# Tuning a nanobody against a twin-arginine signal domain protein

The target was a twin-arginine translocation signal domain-containing protein from an Acidobacteriota bacterium.

Target sequence: MQPITRRKFSQIISAAGLAGTALLETMYAEMQDAGGISLESVRSFLALSGTKVQDDQIVSVQASLERALDSMKRIRDRTVPQNREPAVIFRVRR

Starting nanobody: QVQLQESGGGLVQPGGSLRLSCAASGTRFRYRSMGWYRQAPGKERELVASITKYGDTEYAESVEGRFTISRDNVKNTLYLQMNSLKPEDTAMYYCRDAYYGSWGQGTQVTVSS

The predicted pose of the binder on its target:
Amino acid sequence: MQPITRRKFSQIISAAGLAGTALLETMYAEMQDAGGISLESVRSFLALSGTKVQDDQIVSVQASLERALDSMKRIRDRTVPQNREPAVIFRVRR
Amino acid sequence: QVQLQESGGGLVQPGGSLRLSCAASGTRFRYRSMGWYRQAPGKERELVASITKYGDTEYAESVEGRFTISRDNVKNTLYLQMNSLKPEDTAMYYCRDAYYGSWGQGTQVTVSS
Repeated sequence: MQPITRRKFSQIISAAGLAGTALLETMYAEMQDAGGISLESVRSFLALSGTKVQDDQIVSVQASLERALDSMKRIRDRTVPQNREPAVIFRVRR
Repeated sequence: QVQLQESGGGLVQPGGSLRLSCAASGTRFRYRSMGWYRQAPGKERELVASITKYGDTEYAESVEGRFTISRDNVKNTLYLQMNSLKPEDTAMYYCRDAYYGSWGQGTQVTVSS
């Protein structure tokens, strides 16, 4: 299966509207809390994209999505002023 | 909750080398995407180097080929090996989890004759 690019990931999330936004927030929270997204989130993404994969490809898809999320975060870090604290929503557990 | 401690900065001559360390505690370090950032006086903080939990690295164009980011998941430590240092590398250097946390005190690197 072809790796999922940052651009393709963003397109699928945007096309899914509120469901896509909710999934993206869940994935970011999972990256923050556990350092990786859950297989449930991988399956939710595949459902939004309409993509079927074999069971032995799920871990590969997980890695592709995590790399896409990391890439999006790096772009934000290069284009957003770094003098400010991270968004408050990542501190809700406080 | 997450504690990161930078060290290894100092004063060095142009062409010299330094190794920065970032000790992490209270976290599952091996699962974290990590980065080194720097801020020179009067400039915005910038991403210098990053490493994912898969070992994928990325560097700012200005440091490519001179700096190496690495991690030791047994010691929960992030490193930045800085070779061929130039005066423009002078800055306060910070380590950070890509998705979490506030900025710490950093470690100062000064490259001067």

The site was largely helical, spanning target residues from Tyr28 to Gly36, a highly charged stretch from Ala63 to Asp77, and the following loop. Numbering is sequential along each chain and follows no antibody scheme.

Each candidate was a binder mutation made on the incumbent, the best design so far. All structures and binding effects were model predictions, and experiments might disagree.

## 1. K53R

In CDR2, binder Lys53 formed a salt bridge with target Glu66 and a hydrogen bond to the Gly35 backbone. With arginine, the candidate ranked worse. It could not be placed reliably; perhaps the bulkier guanidinium fitted poorly despite keeping the charge.

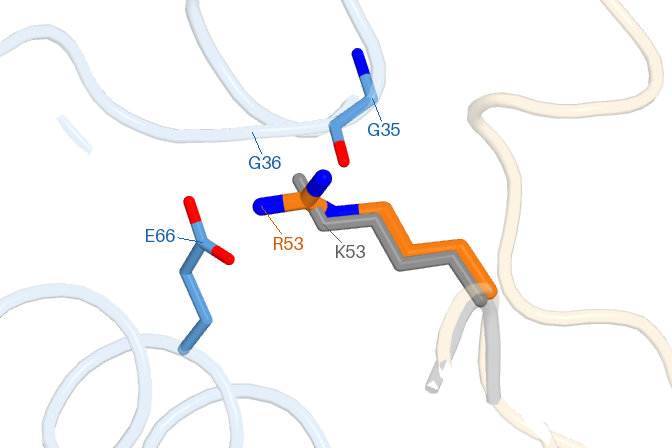
K53R overlaid on the incumbent's pose, with the old side chain gray, the new one orange, and target Gly35, Gly36 and Glu66 blue. Here and below, any dashes link polar atoms that lie close in one sampled model; a bond that most other predictions lack is treated as absent in the text.

## 2. Y99W

Binder Tyr99, in CDR3, lay against target Tyr28, Met31, Gln32, Asp70 and Lys73, hydrogen bonding to Asp70 and the Leu69 and Asp70 backbones. Tryptophan was predicted to boost binding greatly, and this candidate became the incumbent.

The indole gave up the backbone bonds and packed against Leu69 instead of Asp70, but kept the other contacts, including a hydrogen bond to Asp70. Its larger ring probably filled the space between the helices better. Binder Asp56 also gained packing against target Arg67.

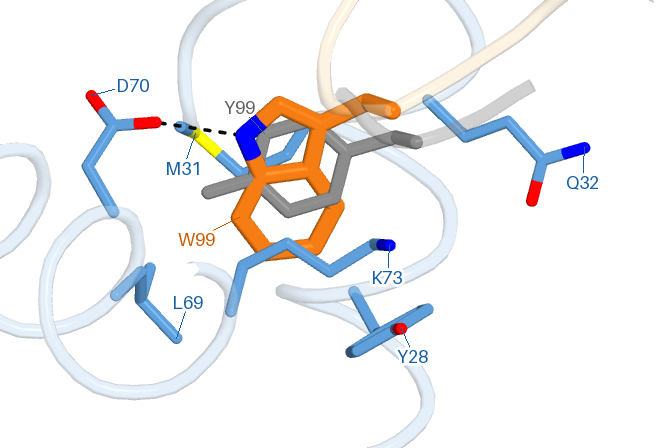
Y99W among target Tyr28, Met31, Gln32, Leu69, Asp70 and Lys73.

## 3. Y31M

Binder Tyr31, in CDR1, only grazed target Ala34 and Gly35. Computed binding hardly changed with methionine, so tyrosine stayed. The new side chain was equally peripheral, suggesting that this position contributed little.

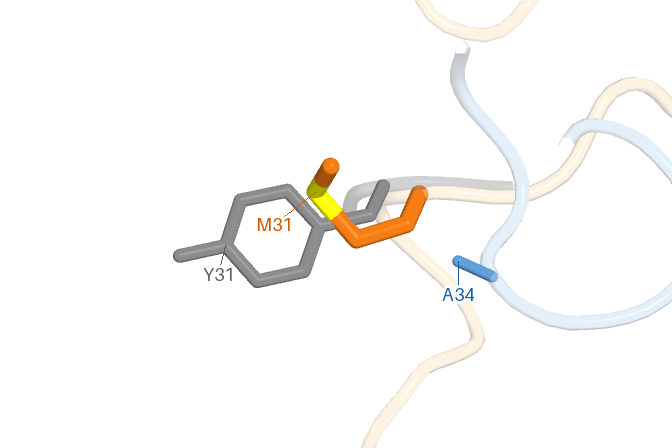
Y31M beside target Ala34.

## 4. Y54F

In CDR2, binder Tyr54 rested on target Ala63, Glu66 and Arg67 and hydrogen bonded to Glu66. Phenylalanine was computed to be unfavorable. The packing survived, which pointed to the lost hydroxyl bond as the cost.

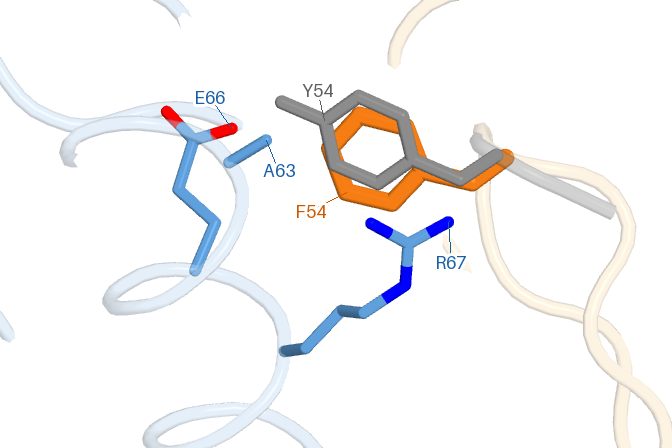
Y54F with target Ala63, Glu66 and Arg67.

## 5. D56T

Binder Asp56, also in CDR2, leaned on target Arg67 and formed a salt bridge with it. Computed binding fell sharply with threonine. No dependable pose emerged, but a neutral, branched side chain would have forfeited the charge pairing.

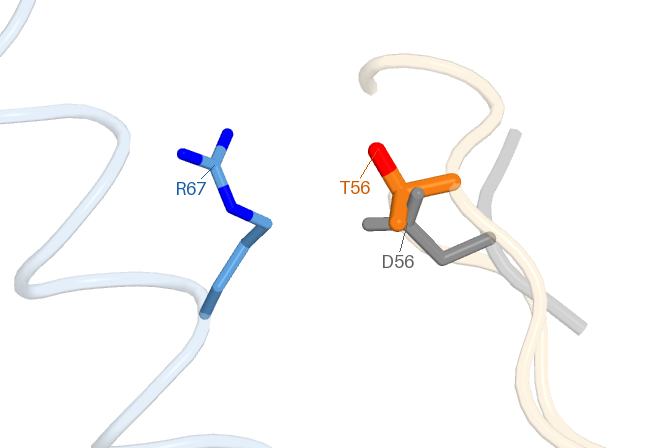
D56T next to target Arg67.

## 6. E58Q

The binder's CDR2 residue Glu58 packed against target Arg74 and made salt bridges to Arg74 and Arg78. Glutamine ranked about the same and was not adopted. It kept only the packing, so the bridges apparently offered little net benefit. Binder Arg32 picked up contact with target Gly35.

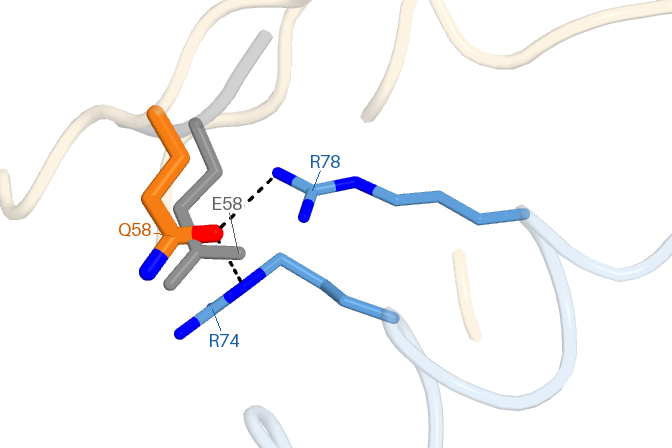
E58Q with target Arg74 and Arg78.

## 7. Y54E

Glutamate replaced binder Tyr54, whose ring covered target Ala63 and Arg67 and whose hydroxyl reached Glu66. The mutation was predicted to destabilize the complex severely. The pose was uncertain; losing the ring while placing negative charge near Glu66 was a plausible cause.

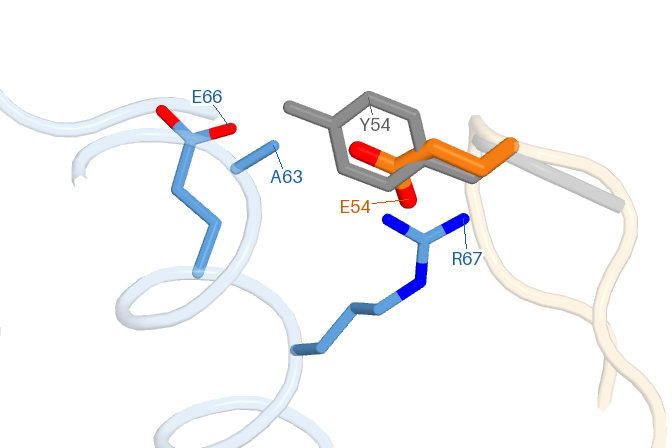
Y54E overlaid on the incumbent's pose, near target Ala63, Glu66 and Arg67.

## 8. W99F

Binder Trp99 sat among target Tyr28, Met31, Gln32, Leu69 and Lys73, hydrogen bonded to Asp70. Phenylalanine ranked far worse. The candidate had no convincing pose, possibly because the smaller ring filled less space and could not donate a hydrogen bond.

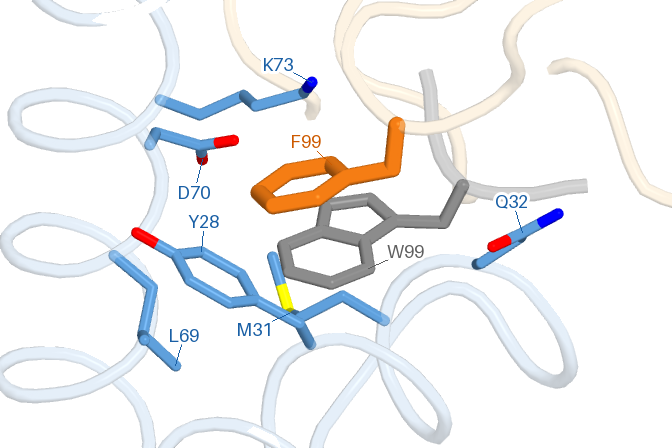
W99F among target Tyr28, Met31, Gln32, Leu69, Asp70 and Lys73.

## 9. K53G

Binder Lys53 linked target Glu66 and the Gly35 backbone. Glycine was predicted to diminish binding greatly. The geometry was left unresolved, but removing the side chain presumably broke those links and may have loosened CDR2.

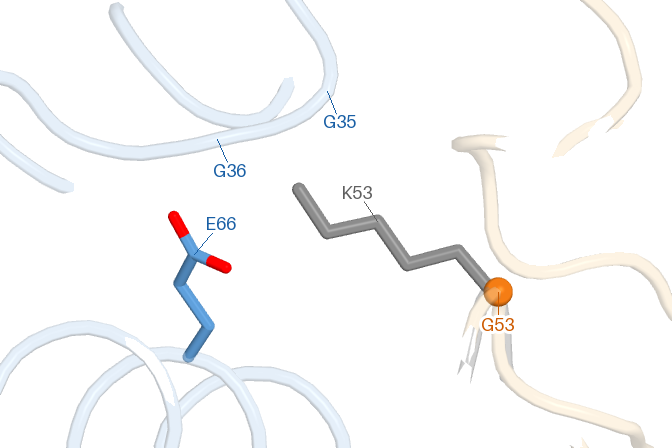
K53G overlaid on the incumbent's pose, near target Gly35, Gly36 and Glu66.

## 10. D56E

This mutation lengthened binder Asp56, the salt-bridge partner of target Arg67, by a methylene. Computed binding went down. Glutamate retained both bridge and packing, and binder Arg32 gained contact with target Gly35, so the contacts did not explain the decline.

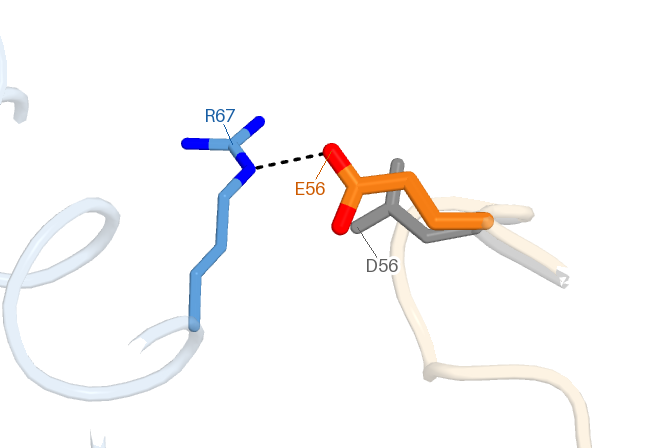
D56E beside target Arg67.

## 11. S50G

Binder Ser50, in CDR2, touched target Arg74. Glycine was computed to be roughly neutral, and the incumbent stood. The position lost steady contact with the target, while binder Arg32 met target Gly35. The serine's contact seemed dispensable.

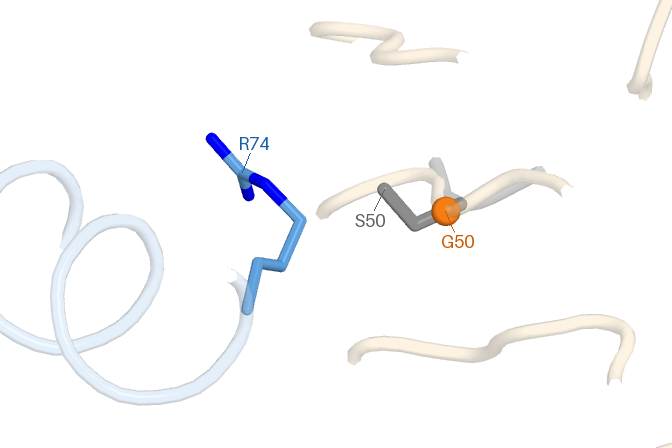
S50G near target Arg74.

## 12. S50N

Asparagine took the place of binder Ser50 against target Arg74. This candidate ranked worse. It still touched Arg74, leaving no clear cause in the contacts, although room for a larger polar group may have been limited.

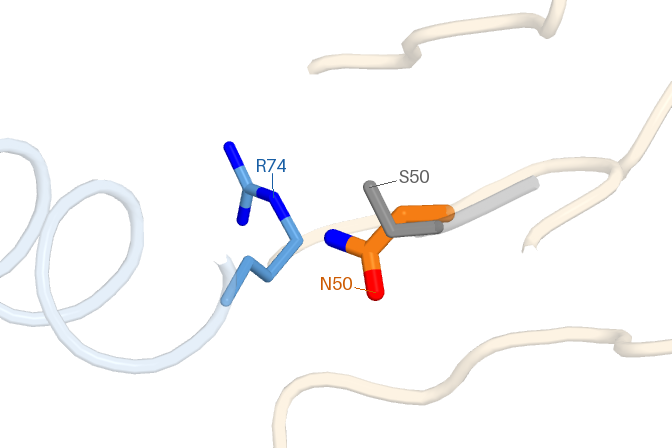
S50N near target Arg74.

## 13. E58Y

Binder Glu58, paired with target Arg74 and Arg78, was changed to tyrosine. The mutation was predicted to stabilize the complex and was carried forward.

Tyr58 lay against Arg74 without either salt bridge. An aromatic face can suit arginine's flat, cationic group, which might explain the gain. However, the pose also shifted and binder Asp56 lost packing against target Arg67, so the cause may not have been local.

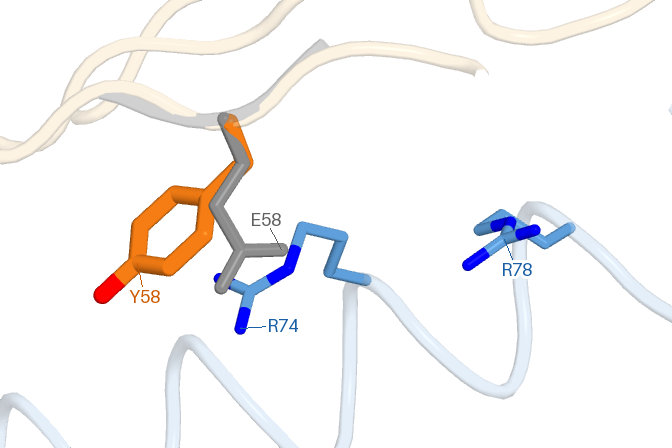
E58Y with target Arg74 and Arg78.

## 14. Y54V

In the new incumbent, binder Tyr54 contacted target Ala63 and Arg67 and still hydrogen bonded to Glu66. Valine lowered computed binding. It merely brushed Arg67, probably too short to replace the ring and hydroxyl. New contacts from binder Glu44 to target Thr79 and binder Arg96 to target Pro86 did not compensate.

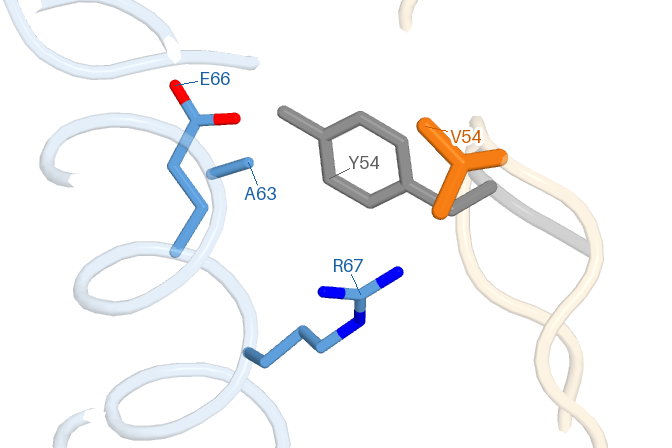
Y54V with target Ala63, Glu66 and Arg67.

## 15. S33L

Binder Ser33, in CDR1, hydrogen bonded to target Asp70. Leucine ranked better and joined the incumbent. It packed against Asp70 and Lys73, suggesting that added surface contact outweighed the lost bond. Elsewhere, binder Tyr37 gained a hydrogen bond to the target's Asp77 backbone, and binder Ala98 settled against Lys73.

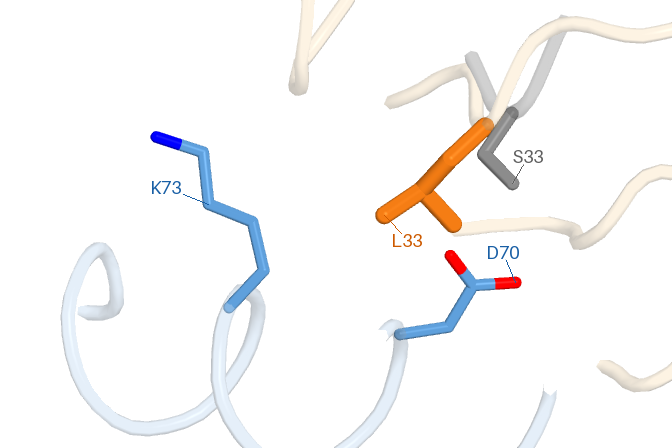
S33L beside target Asp70 and Lys73.

## 16. A98I

In CDR3, binder Ala98 touched target Lys73. Isoleucine was computed to be favorable and was kept. It contacted the same lysine, while binder Leu33 ceased to. The larger hydrophobic group may have covered the lysine's aliphatic stem better, though the contacts alone did not establish this.

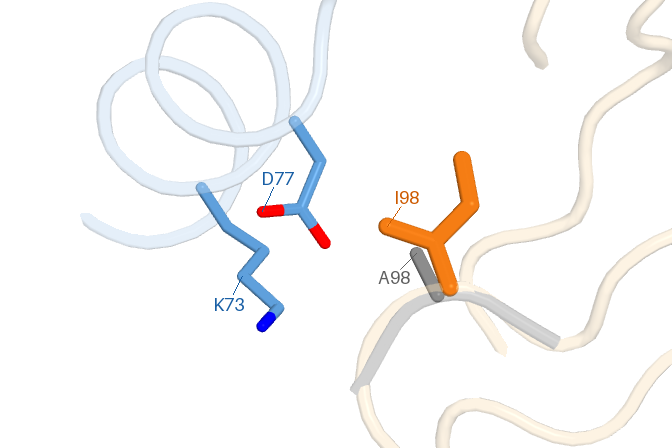
A98I with target Lys73 and Asp77.

## 17. L33R

Binder Leu33 rested against target Asp70. With arginine, computed binding dropped steeply, so leucine remained.

Arg33 packed against target Met31 and Asp70, hydrogen bonded to the Gly35 backbone and formed salt bridges with Glu66 and Asp70. Meanwhile, binder Glu44 and Leu47 lost contact with target Pro81 and Arg78, respectively. Those losses, or burying a charge near binder Lys53, may have outweighed the new bonds.

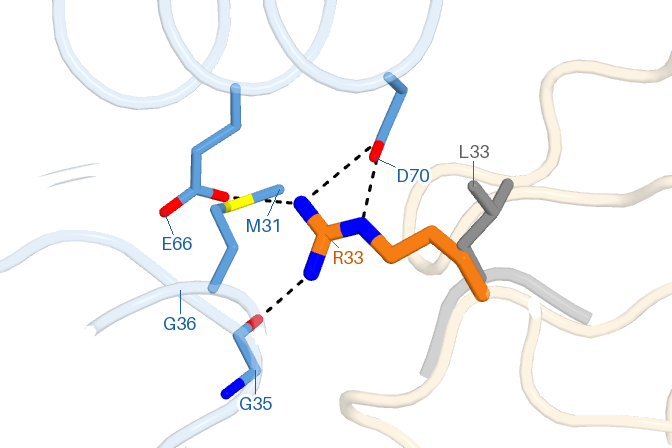
L33R among target Met31, Gly35, Gly36, Glu66 and Asp70.

## The final design and what the target favored

The best design was candidate 16, which combined S33L, E58Y, A98I and Y99W. It ranked far better than the starting nanobody, and its interface was predicted with confidence.

Final sequence: QVQLQESGGGLVQPGGSLRLSCAASGTRFRYRLMGWYRQAPGKERELVASITKYGDTYYAESVEGRFTISRDNVKNTLYLQMNSLKPEDTAMYYCRDIWYGSWGQGTQVTVSS

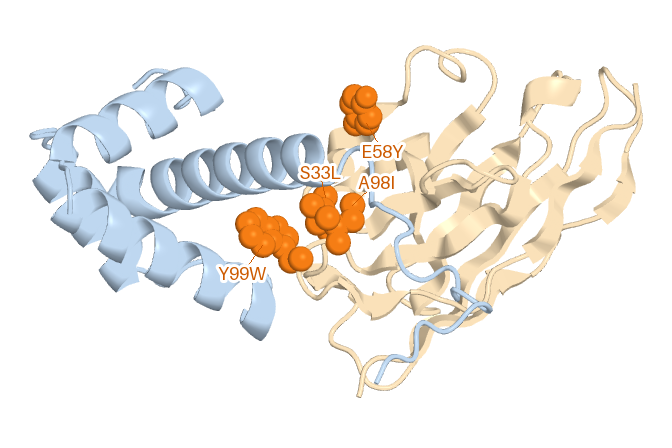
The final complex, with the target pale blue, the binder pale orange and the mutated side chains as orange spheres.

The predictions favored a large aromatic hydrogen-bond donor at binder position 99, with tryptophan giving the largest gain. In CDR2, they preferred precise polar partners: Lys53 and Tyr54 for target Glu66, and Asp56 for target Arg67. Along target Asp70, Lys73 and Arg74, they rewarded packing from aliphatic Leu33 and Ile98 and aromatic Tyr58. Binder Tyr37, Glu44, Arg45, Leu47, Arg96 and Trp103 met target Asp77 and the following loop, but their importance went untested.

The predictions argued against removing the hydrogen-bond donor at binder position 54 or 99, replacing Lys53 or Asp56 even with the same charge, and introducing asparagine at 50 or arginine at 33. Despite the site's many charges, extra salt bridges did not guarantee better computed binding.